# Side-chain changes in a minibinder against a Pedobacter DUF4142 protein

A histidine stood out in the binding site of this DUF4142 domain-containing protein from Pedobacter: a ring able both to pack and to hydrogen bond, set among the hydrophobic and charged side chains of a largely helical surface. All structures and effects on binding described here were computed with a model, not measured.

Target sequence: MKYLFALLFISTLFSCQSRKAQKYATLLDSTERKVFHILIDKNVEDKRLEALIAKKPDLALALAKKQANALKEVVATMAKADVDDLQNAKPLKLITTDYYKSILRLKEMDIQEAQLMSISLERDHTKAQKAQEEAFELARRKLKMHRDLGTLDQARQVAMTKFKETNKID

Starting 68-residue binder: DEKTQKKFKKLIKKYRKILEKIKNRGTGFVLDIAKPADLVAFIILKIDDDDDDDDDDDILKKAFKKII

This is the structural model for those sequences.
Amino acid sequence: MKYLFALLFISTLFSCQSRKAQKYATLLDSTERKVFHILIDKNVEDKRLEALIAKKPDLALALAKKQANALKEVVATMAKADVDDLQNAKPLKLITTDYYKSILRLKEMDIQEAQLMSISLERDHTKAQKAQEEAFELARRKLKMHRDLGTLDQARQVAMTKFKETNKID
Amino acid sequence: DEKTQKKFKKLIKKYRKILEKIKNRGTGFVLDIAKPADLVAFIILKIDDDDDDDDDDDILKKAFKKII
């Protein structure tokens, strides 16, 4: 009788912990798909790049702003996730939040890029040339950020694997 | 400028090929989209500043090779 109650109690605690861990893993998977779709749906990046080619900075700006607003929601969701009591989940949460914050920052730099292009199309040659130089430097800085972002993504994947192995998630 | 527009057309065509490979793979890695887009934006700004530079094609090939 006593051993049956102890076994039932341990079984219940394990089931609750496993369910919370699976819920967090599902949130991470759905979030990655959401960000993928923010960037790829309706050929949005293609349209943004074509707007840059066509010298239509207002269109490029509007597309980048819509994406940045959606990514702000993603960052908030990652930061709010309750992972207390889950083994190896807190390091994963911190890295994942930083990862999506960096993607948001890249999109915010795309907003700045479009704003600088708008200035570069003005009649004042000195002001336009300065804006063009700033836009080029901004684009170079985005490429430098991709090196750090790649490292952060690798650390995120390692933390993800460790979380899933510890919590027995497939 | 017709020569510049031909360069942009080649650039966008290569970008679209990368996107099709990602879509057909059936899995979505965020950086597989974001990095090529930012590289293309950089090259657009570089081409707009440069005249007749074949190094643009070489830079494009090297950069997209790493992504694939």
């Amino acid at each position: 009788m006593k051993y049956l109650f102890a076994l039932l109690f341990i079984s219940t605690l394990f089931s609750c912990q496993s369910r919370k861990a699976q819920k967090y893993a599902t949130l991470l998977d759905s979030t990655e798909r959401k960000v993928f779709h923010i960037l790829i749906d309706k050929n949005v990046e293609d349209k943004r790049l074509e707007a840059l080619i066509a010298k239509k900075p207002d269109l490029a700006l509007a597309l980048a702003k819509k994406q940045a607003n959606a990514l702000k929601e993603v960052v908030a969701t990652m930061a709010k996730a309750d992972v207390d009591d889950l083994q190896n989940a807190k390091p994963l949460k911190l890295i994942t939040t930083d990862y999506y914050k960096s993607i948001l920052r890249l999109k915010e730099m795309d907003i700045q890029e479009a704003q600088l292009m708008s200035i570069s199309l003005e009649r004042d040659h000195t002001k336009a040339q300065k804006a063009q130089e700033e836009a080029f430097e901004l684009a170079r800085r985005k490429l430098k950020m991709h090196r750090d972002l790649g490292t952060l993504d690798q650390a995120r994947q390692v933390a993800m694997t460790k979380f899933k192995e510890t919590n027995k998630i497939d | 400028d017709e020569k510049t527009q031909k360069k942009f057309k080649k650039l966008i065509k290569k970008y679209r090929k990368i996107l099709e490979k990602i879509k057909n793979r059936g899995t979505g890695f965020v950086l597989d989209i974001a990095k090529p887009a930012d590289l293309v934006a950089f090259i657009i700004l570089k081409i707009d500043d440069d005249d007749d530079d074949d190094d643009d094609d070489d830079i494009l090939k090297k950069a997209f090779k790493k992504i694939i």

That histidine, target H146, formed a hydrogen bond with D38 in the binder's second helix, which also reached target Y99 and F136. The binder's first helix lay against target F36, I40, D46, L49 and I53. Each design below was compared with its parent, the best design up to that point.

## V40I/I44F

With V40I/I44F, predicted affinity fell sharply. In the parent's second helix, both residues rested against target L49, and I44 also met target I53. The model could not place the variant reliably. Both changes kept hydrophobic character but added volume, suggesting limited room at one position or both.

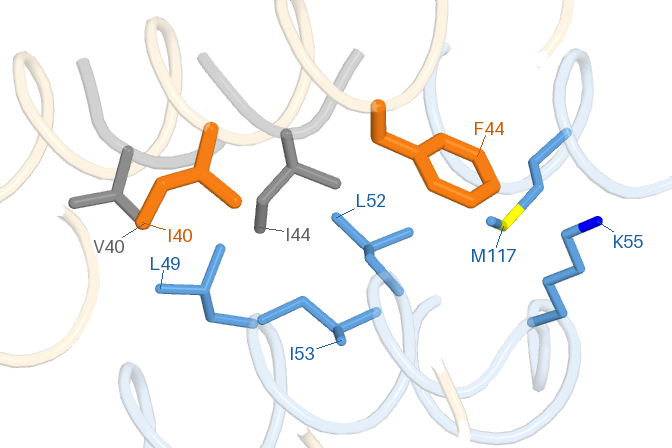
Binder changes V40I and I44F near target L49, L52 and I53, with old side chains in gray, new ones in orange and target residues in blue. Here and below, any dashes link polar atoms that lie close in one sampled model; some don't hold up in repeat predictions, and the text doesn't count them.

## K35E/A37S/F42V

K35E/A37S/F42V was predicted to be highly deleterious. Along the second helix, K35 had touched target H146, A37 had met target E45, and F42 had spread across target F136, A139, R140 and L143. No dependable complex emerged afterward. Valine probably could not cover the ring's broad footprint, though that change was not isolated.

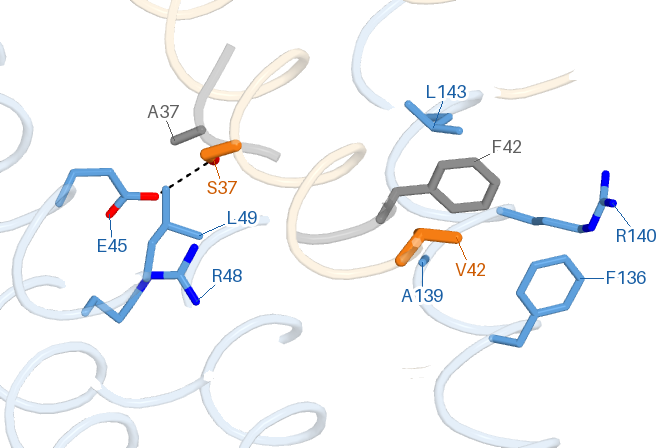
Binder changes F42V and A37S, with target E45, F136, R140 and L143.

## I12A/F29S

I12A/F29S was predicted to be neutral, and the parent was kept. In the first helix, I12 had leaned on target I53, whereas alanine only grazed target D46 and I53. Loop residue F29 had brushed target E32 and F36, and serine made no lasting contact.

Elsewhere, binder L19, I22 and V30 gained contacts with target D46, I40 and L39, respectively, while binder A37 lost target E45 and binder I44 lost target L49. These gains and losses may have balanced out.

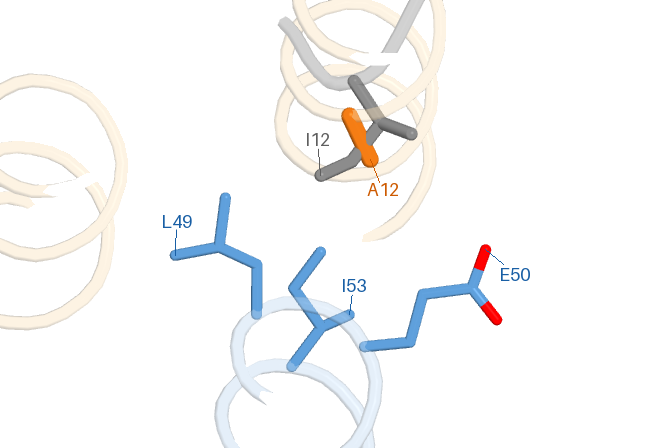
Binder change I12A beside target L49, E50 and I53.

## I12N/F29Y

Changing the same positions to give I12N/F29Y made the design far less likely to bind, by the model. Its placement was too uncertain to assign contacts. Since alanine had been tolerated at position 12, lost bulk seemed an insufficient explanation. A polar amide against target I53 may have been costly, although the new loop tyrosine could also have contributed.

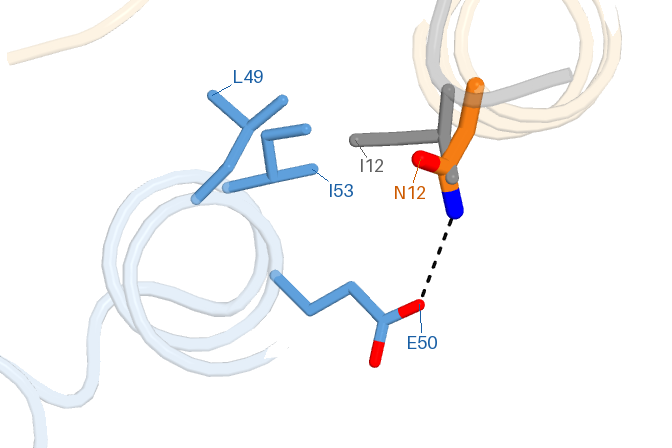
Binder change I12N beside target L49, E50 and I53.

## D38G/L39K

Predicted affinity decreased steeply with D38G/L39K. Besides its hydrogen bond to target H146, binder D38 had formed a salt bridge with target K142, despite lying near the like charge of target D110. Binder L39 had touched target L143. The variant had no well-defined binding mode. Glycine cannot make those side-chain bonds and tends to weaken helices, while lysine brought charge to a hydrophobic contact, so either could have been responsible.

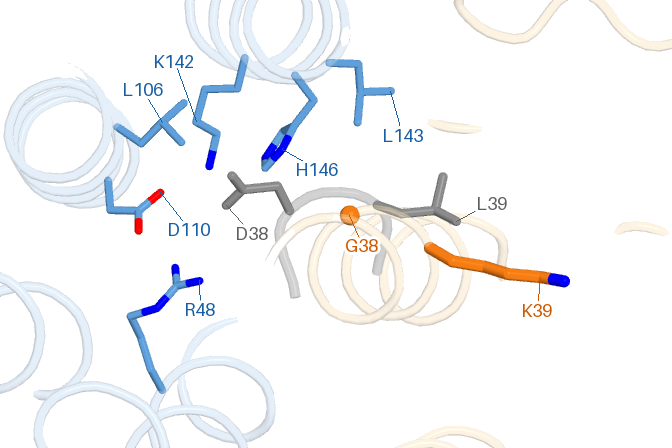
Binder changes D38G and L39K overlaid on the parent's pose, near target D110, K142, L143 and H146.

## G28L/L31I/V40F

The model predicted G28L/L31I/V40F to be severely damaging. Loop residue G28 had skimmed target E32 and F36. In the second helix, L31 had nestled among target Y99, L149 and D153, and V40 had met target L49. No convincing arrangement replaced these contacts. Lost loop flexibility, altered branching at position 31 and crowding at position 40 were all plausible causes.

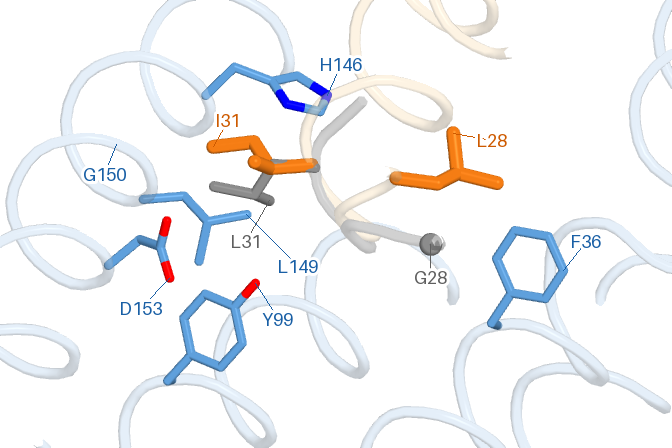
Binder changes L31I and G28L, with target F36, Y99, L149 and D153.

## K35E/F42Y/D49M

With K35E/F42Y/D49M, predicted affinity rose, and this design became the parent. Binder D49, in the second helix, had only brushed target Q132, but methionine lay against target Q132, E133 and F136. Neighboring binder D48 gained a backbone hydrogen bond to target Q132. Binder Y42 kept the contacts of phenylalanine, and E35 still touched target H146.

Replacing a short acid with a flexible, nonpolar chain plausibly suited target F136, although no single change could be credited. The presence of K35E here also pointed toward F42V or A37S as the source of the earlier loss.

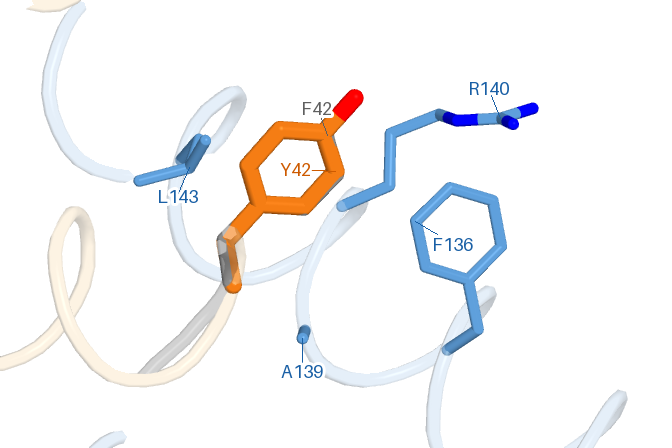
Binder change F42Y against target F136, A139, R140 and L143.

## V30M/L31M/D38L

V30M/L31M/D38L was predicted to be strongly deleterious relative to the new parent. Early in the second helix, V30 had fitted against target V35, F36 and I103, with L31 alongside at target Y99, L149 and D153. The model found no trustworthy placement afterward. Leucine at position 38 removed the like charge near target D110 but could not form polar bonds with target K142 or H146, and the methionines may have fitted poorly too.

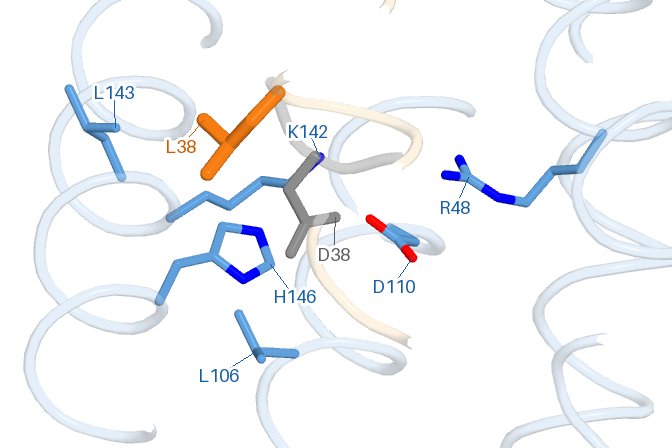
Binder change D38L among target D110, K142 and H146.

## K9Q/V30M

Predicted affinity fell a long way with K9Q/V30M. Binder K9, in the first helix, had made no persistent target contact, unlike V30 with its hydrophobic neighbors. The variant's contacts could not be established. Methionine was the likelier cause, perhaps being too long for the space beside target V35 and F36.

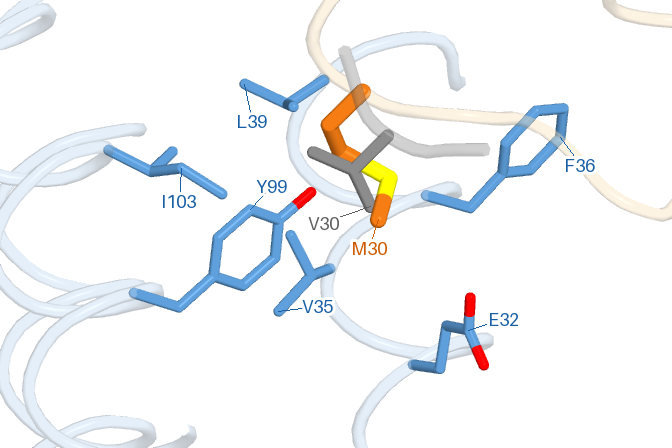
Binder change V30M near target V35, F36, L39 and I103.

## I18T/E20K

By the model, I18T/E20K was much less likely to bind. Neither first-helix residue had consistently touched the target, and the variant was not docked with any certainty, so contacts did not explain the result. An effect on the binder's own fold was possible.

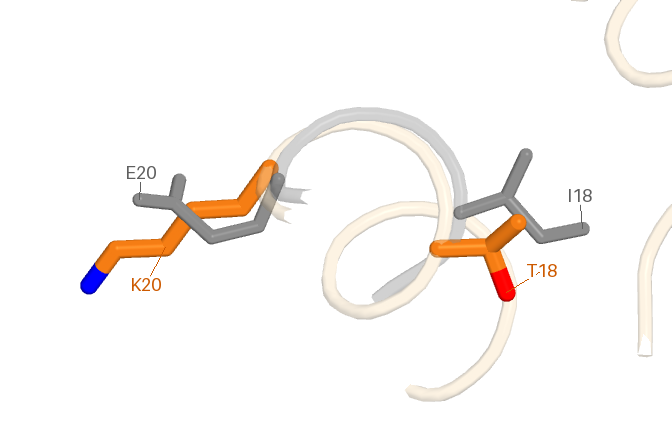
Binder changes I18T and E20K, with no target residue near enough to be drawn.

## Y15E/L31R/A34S

Y15E/L31R/A34S brought a large decrease in predicted affinity. Binder Y15 had lain across target E45, D46 and L49, L31 had sat by target Y99 and L149, and A34 had just reached target H146. The new complex was poorly defined. Glutamate may have been repelled by the target's acids, and arginine may have been hard to bury, even with target D153 nearby.

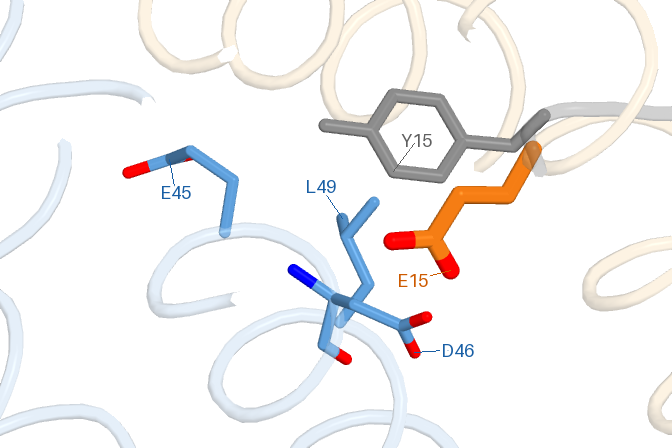
Binder change Y15E overlaid on the parent's pose, beside target E45, D46 and L49.

## V30I/A37R/K46M

The combination V30I/A37R/K46M was predicted to be very damaging. In the parent, V30 had met target V35, F36 and I103, A37 had touched target E45, and K46 had rested on target F136. No reliable structure showed whether arginine could pair with that glutamate. Extra bulk at position 30 or 37 was one possible cause.

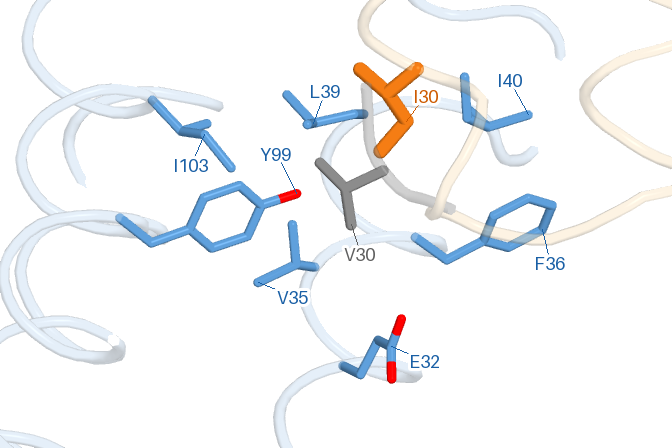
Binder change V30I near target V35, F36, L39 and I103.

## R16Y/L31Q

R16Y/L31Q left the design far less likely to bind in the model. First-helix R16 had formed salt bridges with target D46 and E50, which uncharged tyrosine could not reproduce. Glutamine put a polar group where leucine had met target Y99 and L149. With the variant's position unresolved, either loss could have accounted for the result.

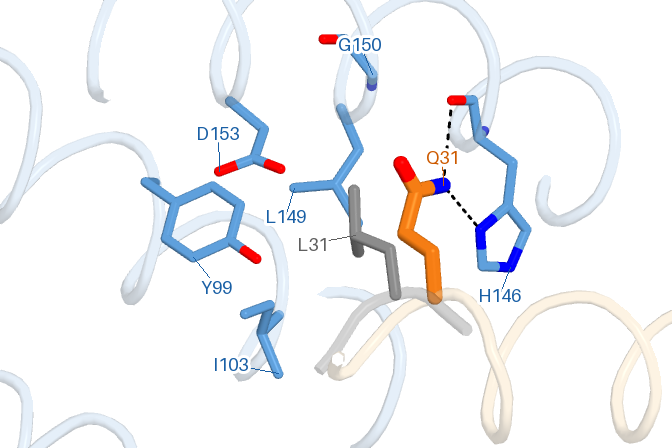
Binder change L31Q among target Y99, I103, L149 and D153.

## R16K/E35L

For R16K/E35L, predicted affinity fell heavily. The model did not settle on a complex to compare with the parent's. Lysine kept the charge but lacked arginine's broad guanidinium group, which may have been needed to span target D46 and E50. Leucine may also have been less suitable beside target H146 than lysine or glutamate had been.

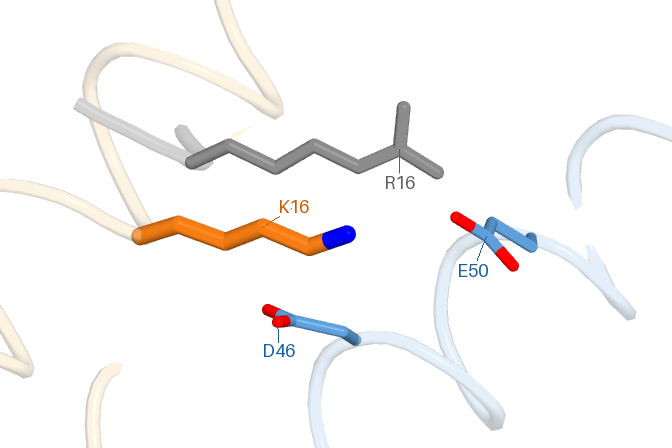
Binder change R16K opposite target D46 and E50.

## L45V/D51A

L45V/D51A was predicted to be highly deleterious. Second-helix L45 had reached target E113, A135 and F136, and the shorter valine lost E113. Loop position 51 had no stable target contact before or after. Binder A37 also lost target E45, as it had without net cost in I12A/F29S. Valine's shorter reach and lower helix propensity may have mattered, but the contact changes were modest for so large an effect.

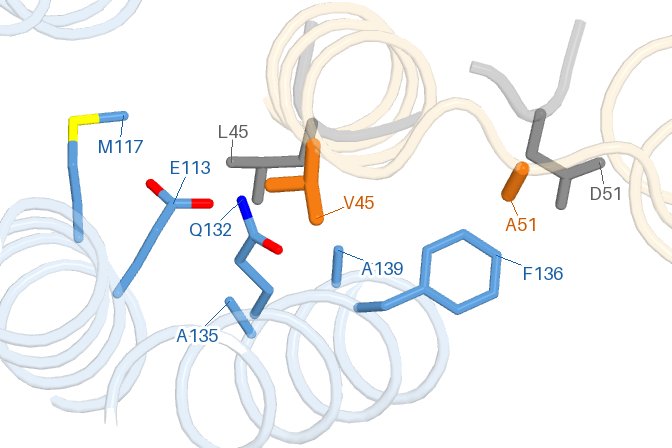
Binder changes L45V and D51A, with target E113, A135 and F136.

## V30W/Y42M

Predicted affinity decreased greatly with V30W/Y42M, and no credible bound arrangement was found. Tryptophan probably overfilled valine's place by target V35, F36 and I103, consistent with the designs carrying methionine or isoleucine there. Y42M also removed the ring that had covered target F136, A139, R140 and L143.

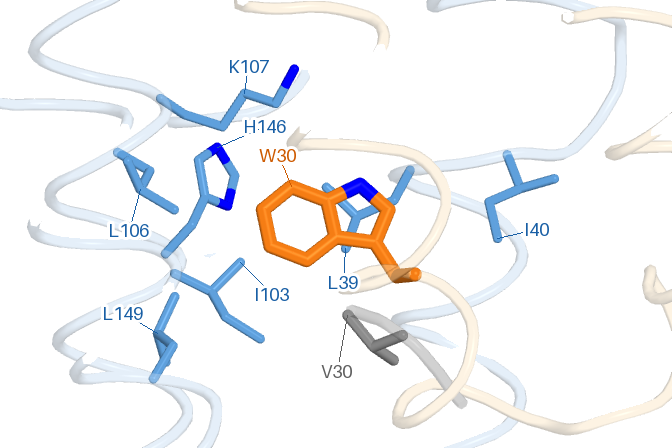
Binder change V30W near target L39, I103, L106 and H146.

## T27P/A34I

T27P/A34I was predicted to be advantageous, and both changes were kept. Loop residue T27 had made no sustained contact, whereas proline settled against target R33 and F36. Binder A34 had only grazed target H146, but isoleucine packed against it and reached target L39 and I103. Binder L31 also gained target I103, while binder A37 lost target E45 and binder I44 lost target L49.

Isoleucine appeared to fill spare hydrophobic space, and proline may have stiffened the loop, but their contributions were not separated.

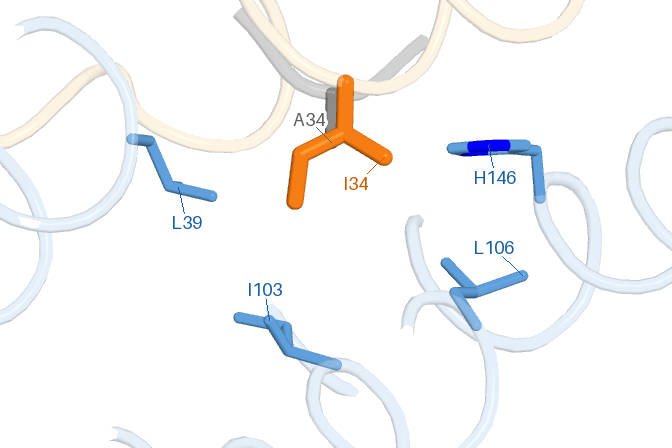
Binder change A34I among target L39, I103, L106 and H146.

## T27P/A34I/K35E/F42Y/D49M together

The best design overall combined K35E/F42Y/D49M with T27P/A34I. Its predicted affinity was far above that of the starting binder, and its interface was modelled with confidence.

Final sequence: DEKTQKKFKKLIKKYRKILEKIKNRGPGFVLDIIEPADLVAYIILKIDMDDDDDDDDDILKKAFKKII

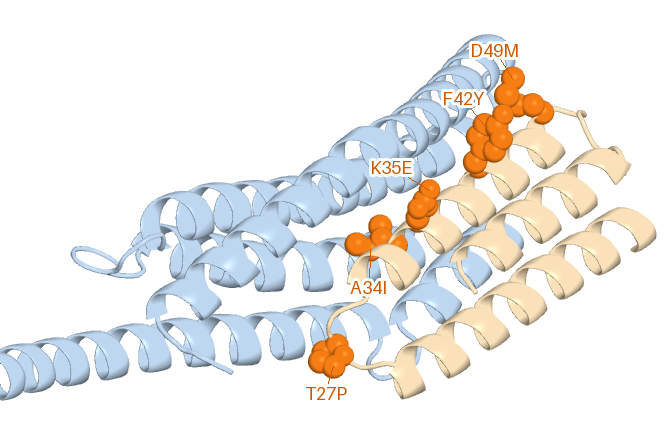
The whole final complex, with the target in pale blue, the binder in pale orange and side chains that differ from the start as orange spheres.

## What the predictions favored

The predictions favored added nonpolar packing where the binder had made little contact: P27 by target F36, I34 by target L39, I103 and H146, and M49 by target Q132 and F136. The established interface was best served by compact valines at binder positions 30 and 40, leucines at 31 and 45, and an aromatic ring at 42. Binder Y15 and R16 suited the acidic patch around target D46, and binder D38 suited target K142 and H146.

Designs fared poorly in the model when they enlarged binder residues 30, 40 or 44, removed the ring at 42, replaced R16 or D38, or put polar side chains at 31 or 39. Even conservative changes, and changes away from the interface, appeared in designs with large predicted losses. Because every design carried several changes, these preferences for individual positions remained inferences.